Interviewer: The target is a JAB domain-containing protein from Clostridium, possibly just one domain of it, and the binder is a nanobody.

Target sequence: MTYKYIKPFYVNFDKEILVAITLDSKNYVTSISIVSIGTINTLHTTPVEVFKTAIITNSISILLVHNHPSGDPTPSKTDIEETLRFVESGELLGIKLLDHIILGDNTFFSFKKNNII

Starting design: QVQLVESGGGLVQAGGSLRLSCAASGRDFVTIISGWFRQAPGKERESVAAIYHGDGYTHYADSVKGRFTISRDNSKNTVYLQMNSLKPEDTAVYYCAAFVIRPGRAGELENYWGQGTQVTVSS

Predicted structure:
Amino acid sequence: MTYKYIKPFYVNFDKEILVAITLDSKNYVTSISIVSIGTINTLHTTPVEVFKTAIITNSISILLVHNHPSGDPTPSKTDIEETLRFVESGELLGIKLLDHIILGDNTFFSFKKNNII
Amino acid sequence: QVQLVESGGGLVQAGGSLRLSCAASGRDFVTIISGWFRQAPGKERESVAAIYHGDGYTHYADSVKGRFTISRDNSKNTVYLQMNSLKPEDTAVYYCAAFVIRPGRAGELENYWGQGTQVTVSS
Repeated sequence: MTYKYIKPFYVNFDKEILVAITLDSKNYVTSISIVSIGTINTLHTTPVEVFKTAIITNSISILLVHNHPSGDPTPSKTDIEETLRFVESGELLGIKLLDHIILGDNTFFSFKKNNII
Repeated sequence: QVQLVESGGGLVQAGGSLRLSCAASGRDFVTIISGWFRQAPGKERESVAAIYHGDGYTHYADSVKGRFTISRDNSKNTVYLQMNSLKPEDTAVYYCAAFVIRPGRAGELENYWGQGTQVTVSS
């Protein structure tokens, strides 16, 4: 079954918005929060900012979703490097990063599906 | 599966108000983002407003900012668009959409669209 992401949300946003979705041991969502809103990439987001909601909610996993205002979901080198740091941080914390999704214009990039994580 | 149903459209005079509703039904999903979109005859569909369900952060198209308000009622699983100070240029079919996650199938992200409701603003 194939699904398409909502294009117009991200065409109208002039900022990158990074969202964290935290999950419990039964894979139910425990929280949805905006981790970062910026005019620049997510490089300035620390592991603390990414994982604190998961810790507070006793979650065991996290999903990251963000947009590129350009509409091109291709990750930058920085996106890749920071995502790999979040994977490592999650392994140390026992809170697995399940995937990182970048939303673009009528398409998306999944780090998991592209075997980066 | 998730089903979105819009209601509240109709004919209104310029300067008037309408409130659109979008009811979501289905099982085993959590909505991340809801939005309202519109399409006028001969034009491409455009975004109008969006709401992030966790923090309640909202975003509006410049053309409706200050006149339209998106909101949600968690108890009814419904998203609203309050449309004030309506103009003939707001005439369009309005669609709601939702970006959801299914907790039991981690990593699967889905988006759904309603069938649309007509809004006509007469001068």

How does the nanobody sit?

Designer: On a largely hydrophobic surface. Numbering sequentially along each chain, its CDR1 lies against target Phe9, Tyr10, Ile21 and Val29, and CDR2 covers target Phe13, Ile17, Val19, Ile34 and Ile37. CDR3 reaches target Tyr5, Tyr28, Ile101 and Leu103, while the framework meets target Pro8, Phe9 and Asn12. Every structure and change in binding here is predicted, not measured.

Interviewer: The first trial is Val30Thr/Asn111Asp. Binder Val30 rests on target Val29, and Asn111, in CDR3, on target Tyr5. What happens?

Designer: Predicted binding is essentially unchanged, so the start remains the running best. Thr30, shaped much like valine, keeps the same contact. Asp111 only grazes the target around Tyr5, while binder Leu109 gains target Val65.

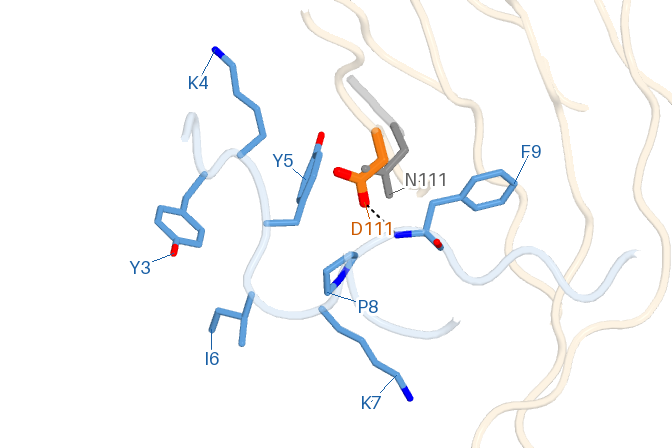
Asn111Asp beside target Lys4, Tyr5 and Phe9, with the old side chain gray, the new one orange and target residues blue. These views use one predicted model apiece and draw its polar contacts as dashes; a bond that most other predictions lack is treated as absent in the text.

Interviewer: And Asn111Asp alone, at that same contact with target Tyr5?

Designer: It is predicted to impair binding, and no reliable pose emerges. A charge may be unwelcome beside these aromatic residues, though the contacts don't explain why the pair with Thr30 holds level.

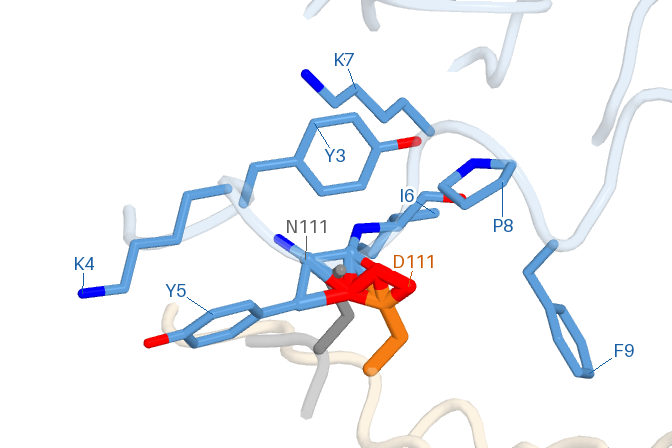
Asn111Asp on its own, with target residues Tyr3 through Phe9.

Interviewer: What about Asn111Leu, setting a hydrophobic side chain against target Tyr5?

Designer: That comes out behind in the prediction, with the binder's placement uncertain. Hydrophobicity alone does not seem to be enough here.

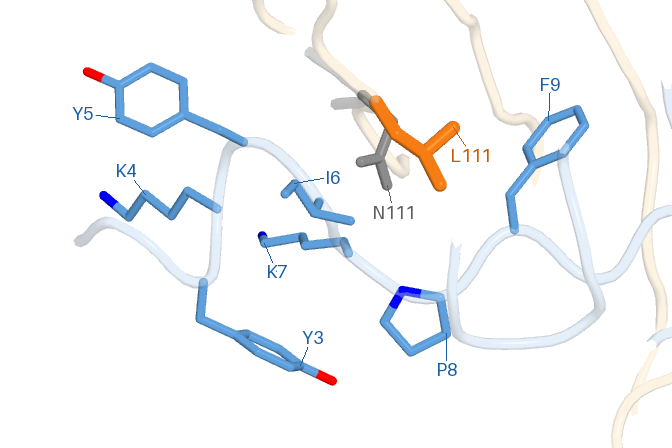
Asn111Leu near target Tyr5, Ile6 and Phe9.

Interviewer: Asn111Ile offers target Tyr5 a different shape, branched nearer the backbone.

Designer: It is disfavored by the calculation too, again without a dependable pose. Perhaps neither branched side chain fits the space, so Asn111 stays.

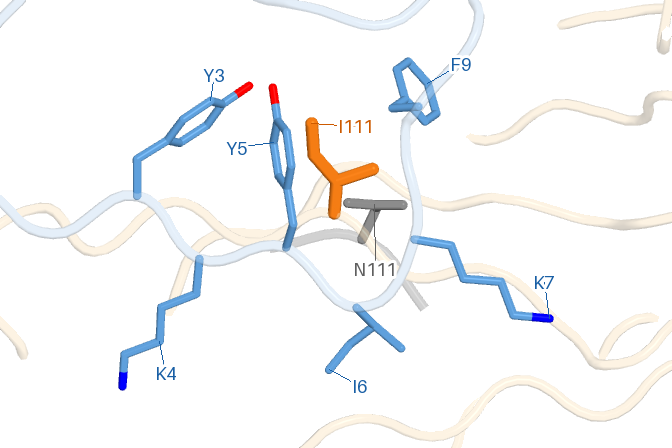
Asn111Ile alongside target Lys4, Tyr5 and Ile6.

Interviewer: Elsewhere in CDR3, Phe99 lies against target Leu103. How does Phe99Val do?

Designer: Predicted binding is about the same, and the mutation is not kept. Val99 touches target Phe9 instead, suggesting that one hydrophobic contact can replace another and the ring is dispensable.

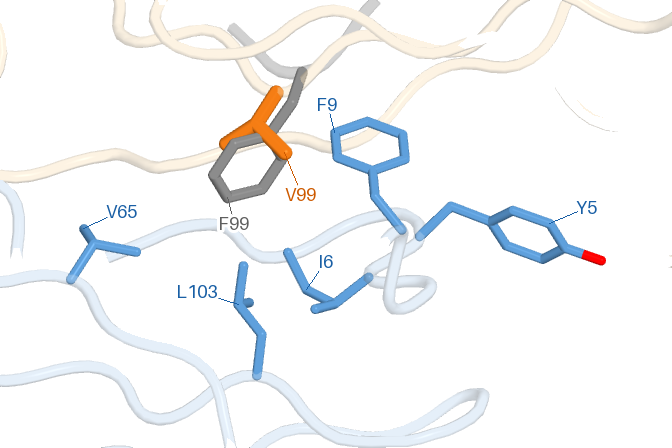
Phe99Val among target Ile6, Phe9, Val65 and Leu103.

Interviewer: Next is Ile32Thr/Glu110Asp. Binder Ile32, in CDR1, sits on target Ile21, and Glu110, in CDR3, has no stable partner.

Designer: The variant is expected to be a much weaker binder, and it has no convincing pose. A hydroxyl may suit the nonpolar target Ile21 poorly, but the shorter acid could also be responsible.

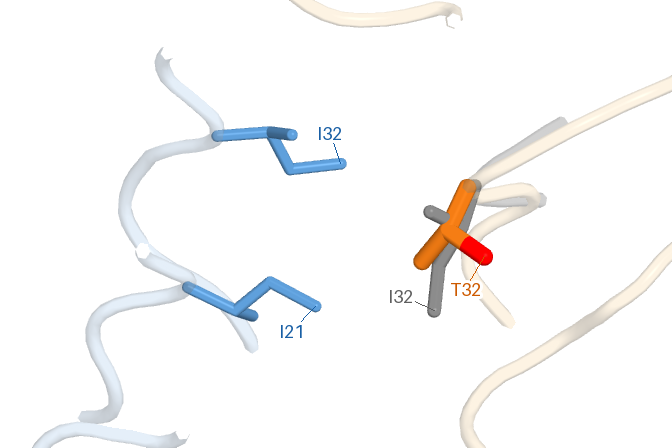
Binder Ile32Thr facing target Ile21 and Ile32.

Interviewer: Ile32Trp/Ser34Leu enlarges that residue over target Ile21, along with binder Ser34, which just brushes target Phe9.

Designer: Predicted binding is greatly reduced, and the binder cannot be placed with confidence. The added bulk may crowd CDR1 against the target, though neither mutation is isolated.

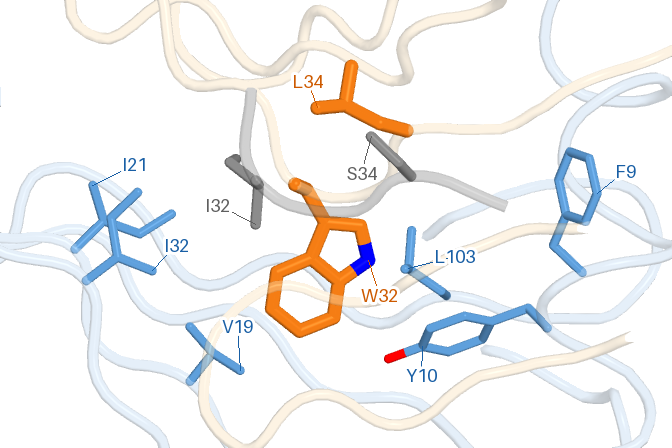
Ile32Trp/Ser34Leu with target Phe9, Tyr10, Val19 and Ile21.

Interviewer: What does Glu110Ala do, given that the glutamate makes no lasting contact?

Designer: It is predicted to improve binding and becomes the running best. Ala110 rests against target Lys4. One might expect an acid to suit a lysine, but the glutamate has no steady hold on it. A small, neutral residue probably lets CDR3 settle closer: binder Leu109 and Asn111 now hydrogen-bond to the backbone of target Thr2 and Tyr5, respectively.

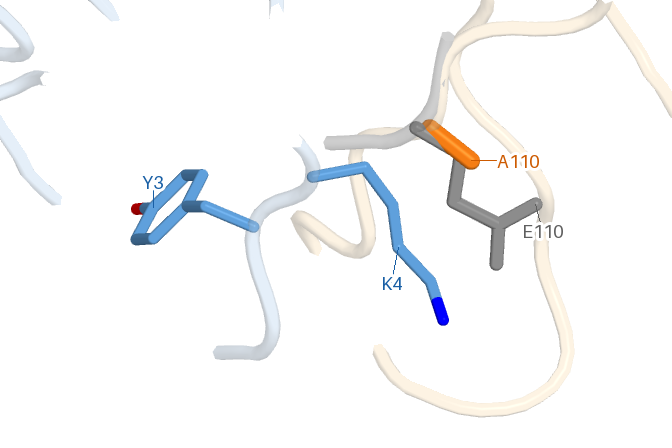
Glu110Ala next to target Tyr3 and Lys4.

Interviewer: On that design comes Gly54Ser/Ala110Asp. Binder Gly54, in CDR2, skims target Ile32, and Ala110 touches target Lys4.

Designer: The pair is strongly disfavored by the calculation and yields no trustworthy pose. Restoring an acid may undo the benefit of alanine, and the CDR2 turn may also need glycine's flexibility.

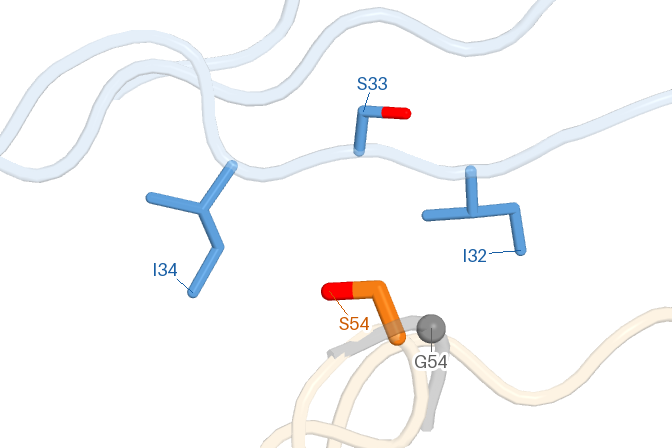
Gly54Ser near target Ile32, Ser33 and Ile34.

Interviewer: Now Ile33Glu/Asn111Met. Binder Ile33 contacts target Phe9 and Tyr10. Asn111, besides its hydrogen bond, touches target Tyr5, Ile6 and Phe9.

Designer: This falls far behind in the prediction. Glu33 keeps target Phe9 and hydrogen-bonds to Tyr10, while Met111 keeps target Ile6 and Phe9 but loses Tyr5. The new bond probably cannot repay burying a charge, losing the old bond, or both.

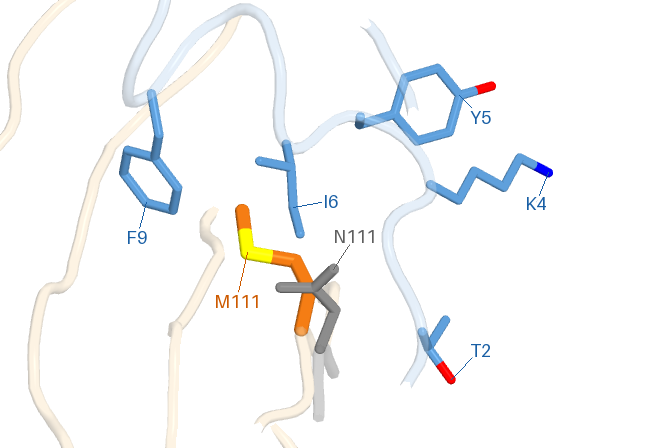
Asn111Met with target Tyr5, Ile6 and Phe9.

Interviewer: Binder Leu109 pairs its backbone with target Thr2 and nestles against target Tyr3, Leu63 and Ile101. What about Leu109Gln?

Designer: That single mutation is predicted to impair binding severely, leaving no credible pose. Glutamine is comparable in size, so the likely cost is putting a polar amide in a hydrophobic pocket.

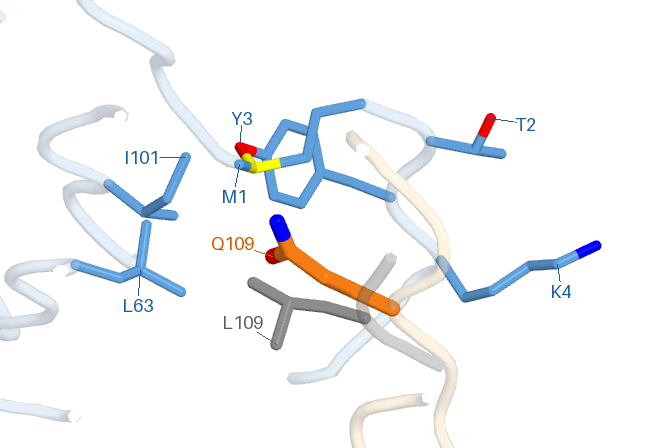
Leu109Gln laid onto the earlier design's pose, with target Tyr3, Leu63 and Ile101.

Interviewer: Ala98Leu/Leu109Ala shrinks the residue in that pocket and enlarges binder Ala98, which hardly reaches target Phe9.

Designer: Predicted binding is reduced, and the pose shifts. Leu98 finds no steady partner, and Ala109 only grazes target Ile101. Binder Phe99 picks up that target residue, while binder Ile101 loses target Val29. An underfilled pocket is a plausible cause, though Leu98 may contribute.

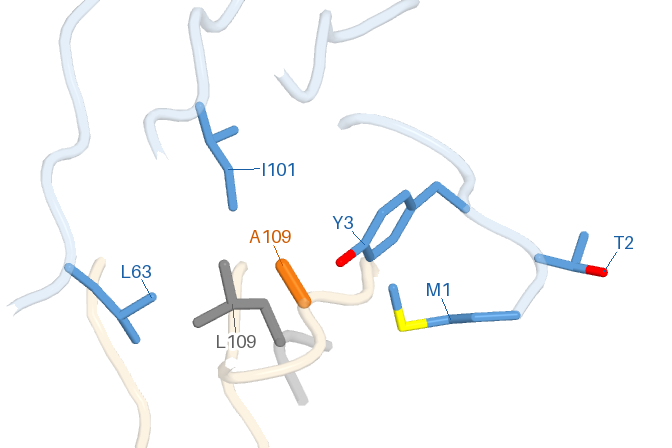
Leu109Ala beside target Tyr3, Leu63 and Ile101.

Interviewer: Then Ile33Tyr/Tyr57Asn. Binder Ile33 lies on target Phe9 and Tyr10, and Tyr57, in CDR2, spans target Ile17, Ile34 and Ile37.

Designer: A far weaker binder is expected, with no well-defined pose. Tyrosine may be too bulky at 33, or asparagine too small and polar to cover those isoleucines.

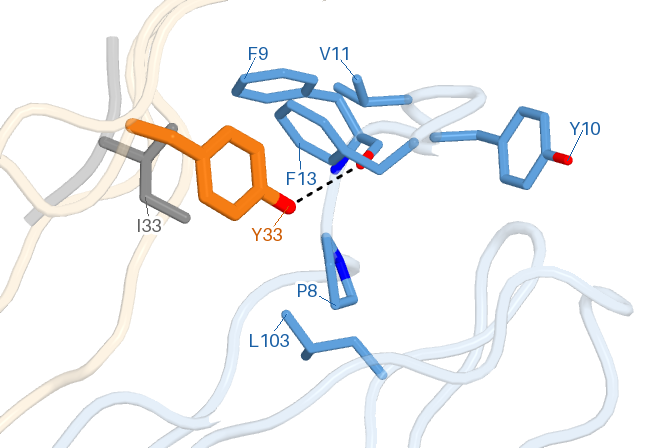
Ile33Tyr among target Phe9, Tyr10, Val11 and Phe13.

Interviewer: How about Gly54Ile/Leu109Phe, at the light contact with target Ile32 and the pocket lined by target Tyr3, Leu63 and Ile101?

Designer: It comes out well behind in the prediction, and the docking is unresolved. Both replacements are hydrophobic, so shape is the likelier problem: the ring may overfill the pocket, or isoleucine may strain the CDR2 turn.

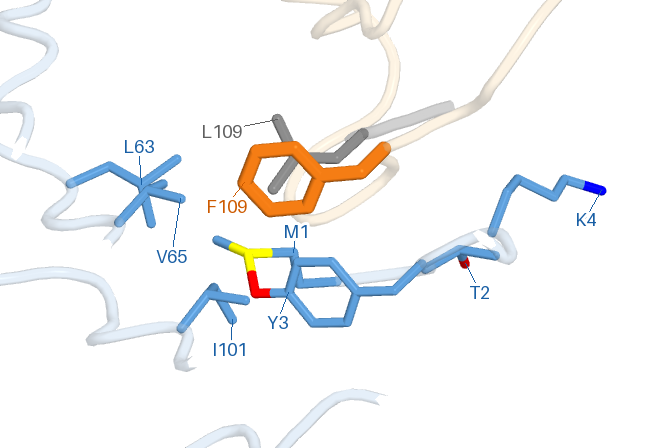
Leu109Phe laid onto the earlier design's pose, near target Tyr3, Leu63, Val65 and Ile101.

Interviewer: Next is Phe99Leu/Asn111Ala. In the running best, Phe99 touches target Ile6, Phe9 and Val65, while Asn111 touches target Tyr5, Ile6 and Phe9 and bonds to the Tyr5 backbone.

Designer: The calculation favors this pair, and it becomes the running best. Leu99 contacts target Phe9. Ala111 keeps target Ile6 and Phe9 and pairs its backbone with target Lys4. Binder Gly107 gains a backbone bond to target Thr2, Glu108 meets target Lys4, and Ala50 meets target Val11. Smaller side chains may let CDR3 lie along the target's first strand, though neither mutation can be credited alone.

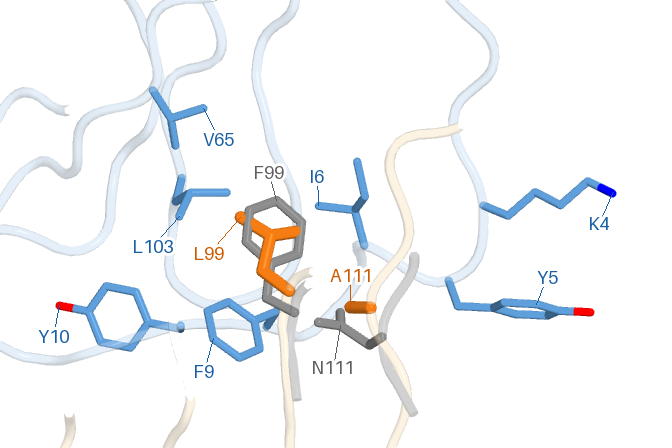
Phe99Leu/Asn111Ala with target Lys4, Ile6, Phe9 and Val65.

Interviewer: And Ile101Val/Gly107Pro? Binder Ile101 contacts target Ile21 and Val29, and Gly107 hydrogen-bonds to target Thr2.

Designer: Predicted binding is improved, so both are carried forward. Val101 retains only target Val29. Pro107 keeps the backbone pairing with target Thr2 and adds contact with target Met1, Leu23 and Asn27. Binder Glu108 gains target Thr2, while Leu109 loses target Leu63 and Tyr112 loses target Tyr5. Proline may fill a vacant spot and stiffen the loop, but its share cannot be separated from valine's.

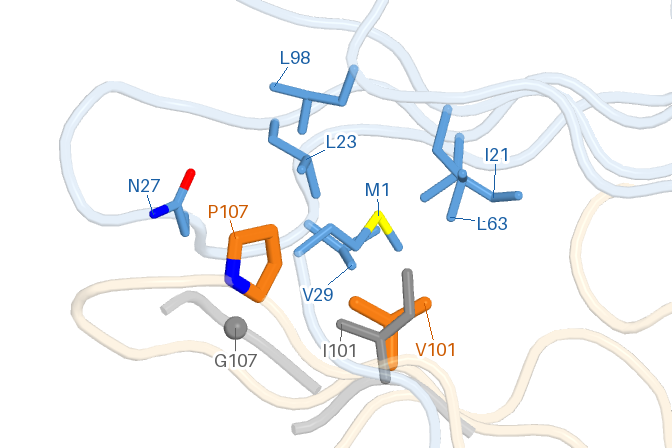
Ile101Val/Gly107Pro with target Met1, Ile21, Leu23, Asn27 and Val29.

Interviewer: Tyr57Leu/Ala98Pro changes the ring over target Ile17, Ile34 and Ile37, and the alanine at the edge of target Phe9.

Designer: Predicted binding hardly changes, and the running best stands. Leu57 holds only target Ile34, and Pro98 still just skims target Phe9. Binder Asp55 loses target Ser33, but framework Arg45 reaches target Pro8 and Trp113 bonds to the backbone of target Tyr5. The gains and losses may cancel.

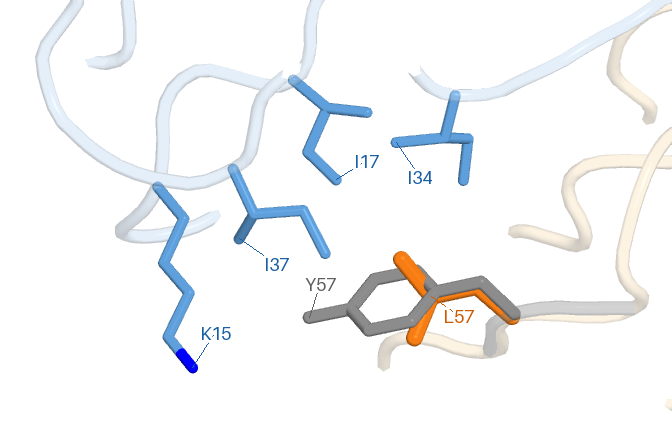
Tyr57Leu over target Ile17, Ile34 and Ile37.

Interviewer: What of Ile33Met/Pro107Val? Binder Ile33 now touches target Phe9, and Pro107 sits against target Met1, Leu23 and Asn27.

Designer: It is expected to be a weaker binder and is not kept. Met33 adds target Val11 and Phe13, and Val107 adds target Leu98 while keeping proline's contacts. However, binder Ser47 loses its bond to the backbone of target Asn12, and Glu108 loses target Thr2. Extra contact may not compensate for those losses or for more flexible residues.

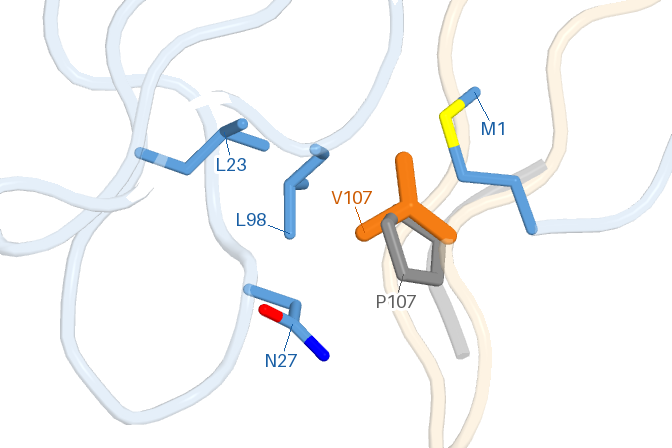
Pro107Val with target Met1, Leu23, Asn27 and Leu98.

Interviewer: Which design is best overall?

Designer: The one carrying Phe99Leu/Ile101Val/Gly107Pro/Glu110Ala/Asn111Ala, all in CDR3. It is expected to be a far stronger binder than the start, and its interface is confidently modelled.

Final design: QVQLVESGGGLVQAGGSLRLSCAASGRDFVTIISGWFRQAPGKERESVAAIYHGDGYTHYADSVKGRFTISRDNSKNTVYLQMNSLKPEDTAVYYCAALVVRPGRAPELAAYWGQGTQVTVSS

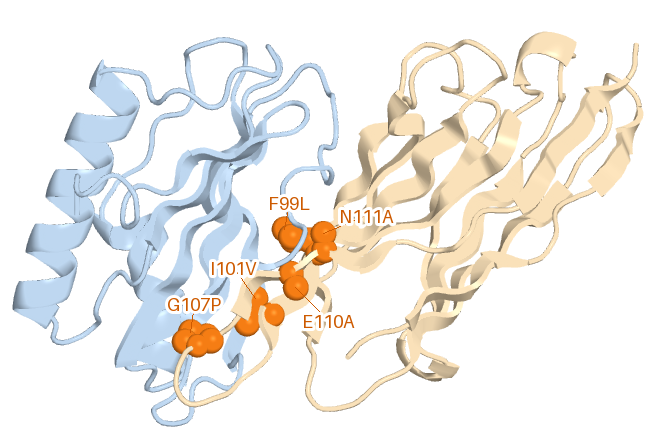
The whole final complex, with the target pale blue, the binder pale orange and side chains that differ from the start as orange spheres.

Interviewer: So what does this target want from a binder?

Designer: The predictions favor a CDR3 lying close along the target's first strand, with binder positions 107, 109 and 111 making backbone bonds to target Thr2 and Lys4. They favor leucine at 109, against target Tyr3, Ile6 and Ile101, and small, neutral residues at 110 and 111. Proline at 107 and modest aliphatic side chains at 99 and 101 suit this arrangement, on evidence from paired mutations.

Elsewhere, the best model keeps binder Ile32 on target Ile21, Ile33 on target Phe9, and Tyr52 and Tyr57 over the hydrophobic patch around target Ile17 and Ile34, although leucine at 57 is tolerated in one pair.

The predictions argue most directly against a polar residue at 109, an acid at 110, and aspartate or branched hydrophobes at 111. Replacing binder Ile32, Ile33 or Gly54 is disfavored too, but only ever alongside another mutation. Overall, they favor a close fit over added bulk.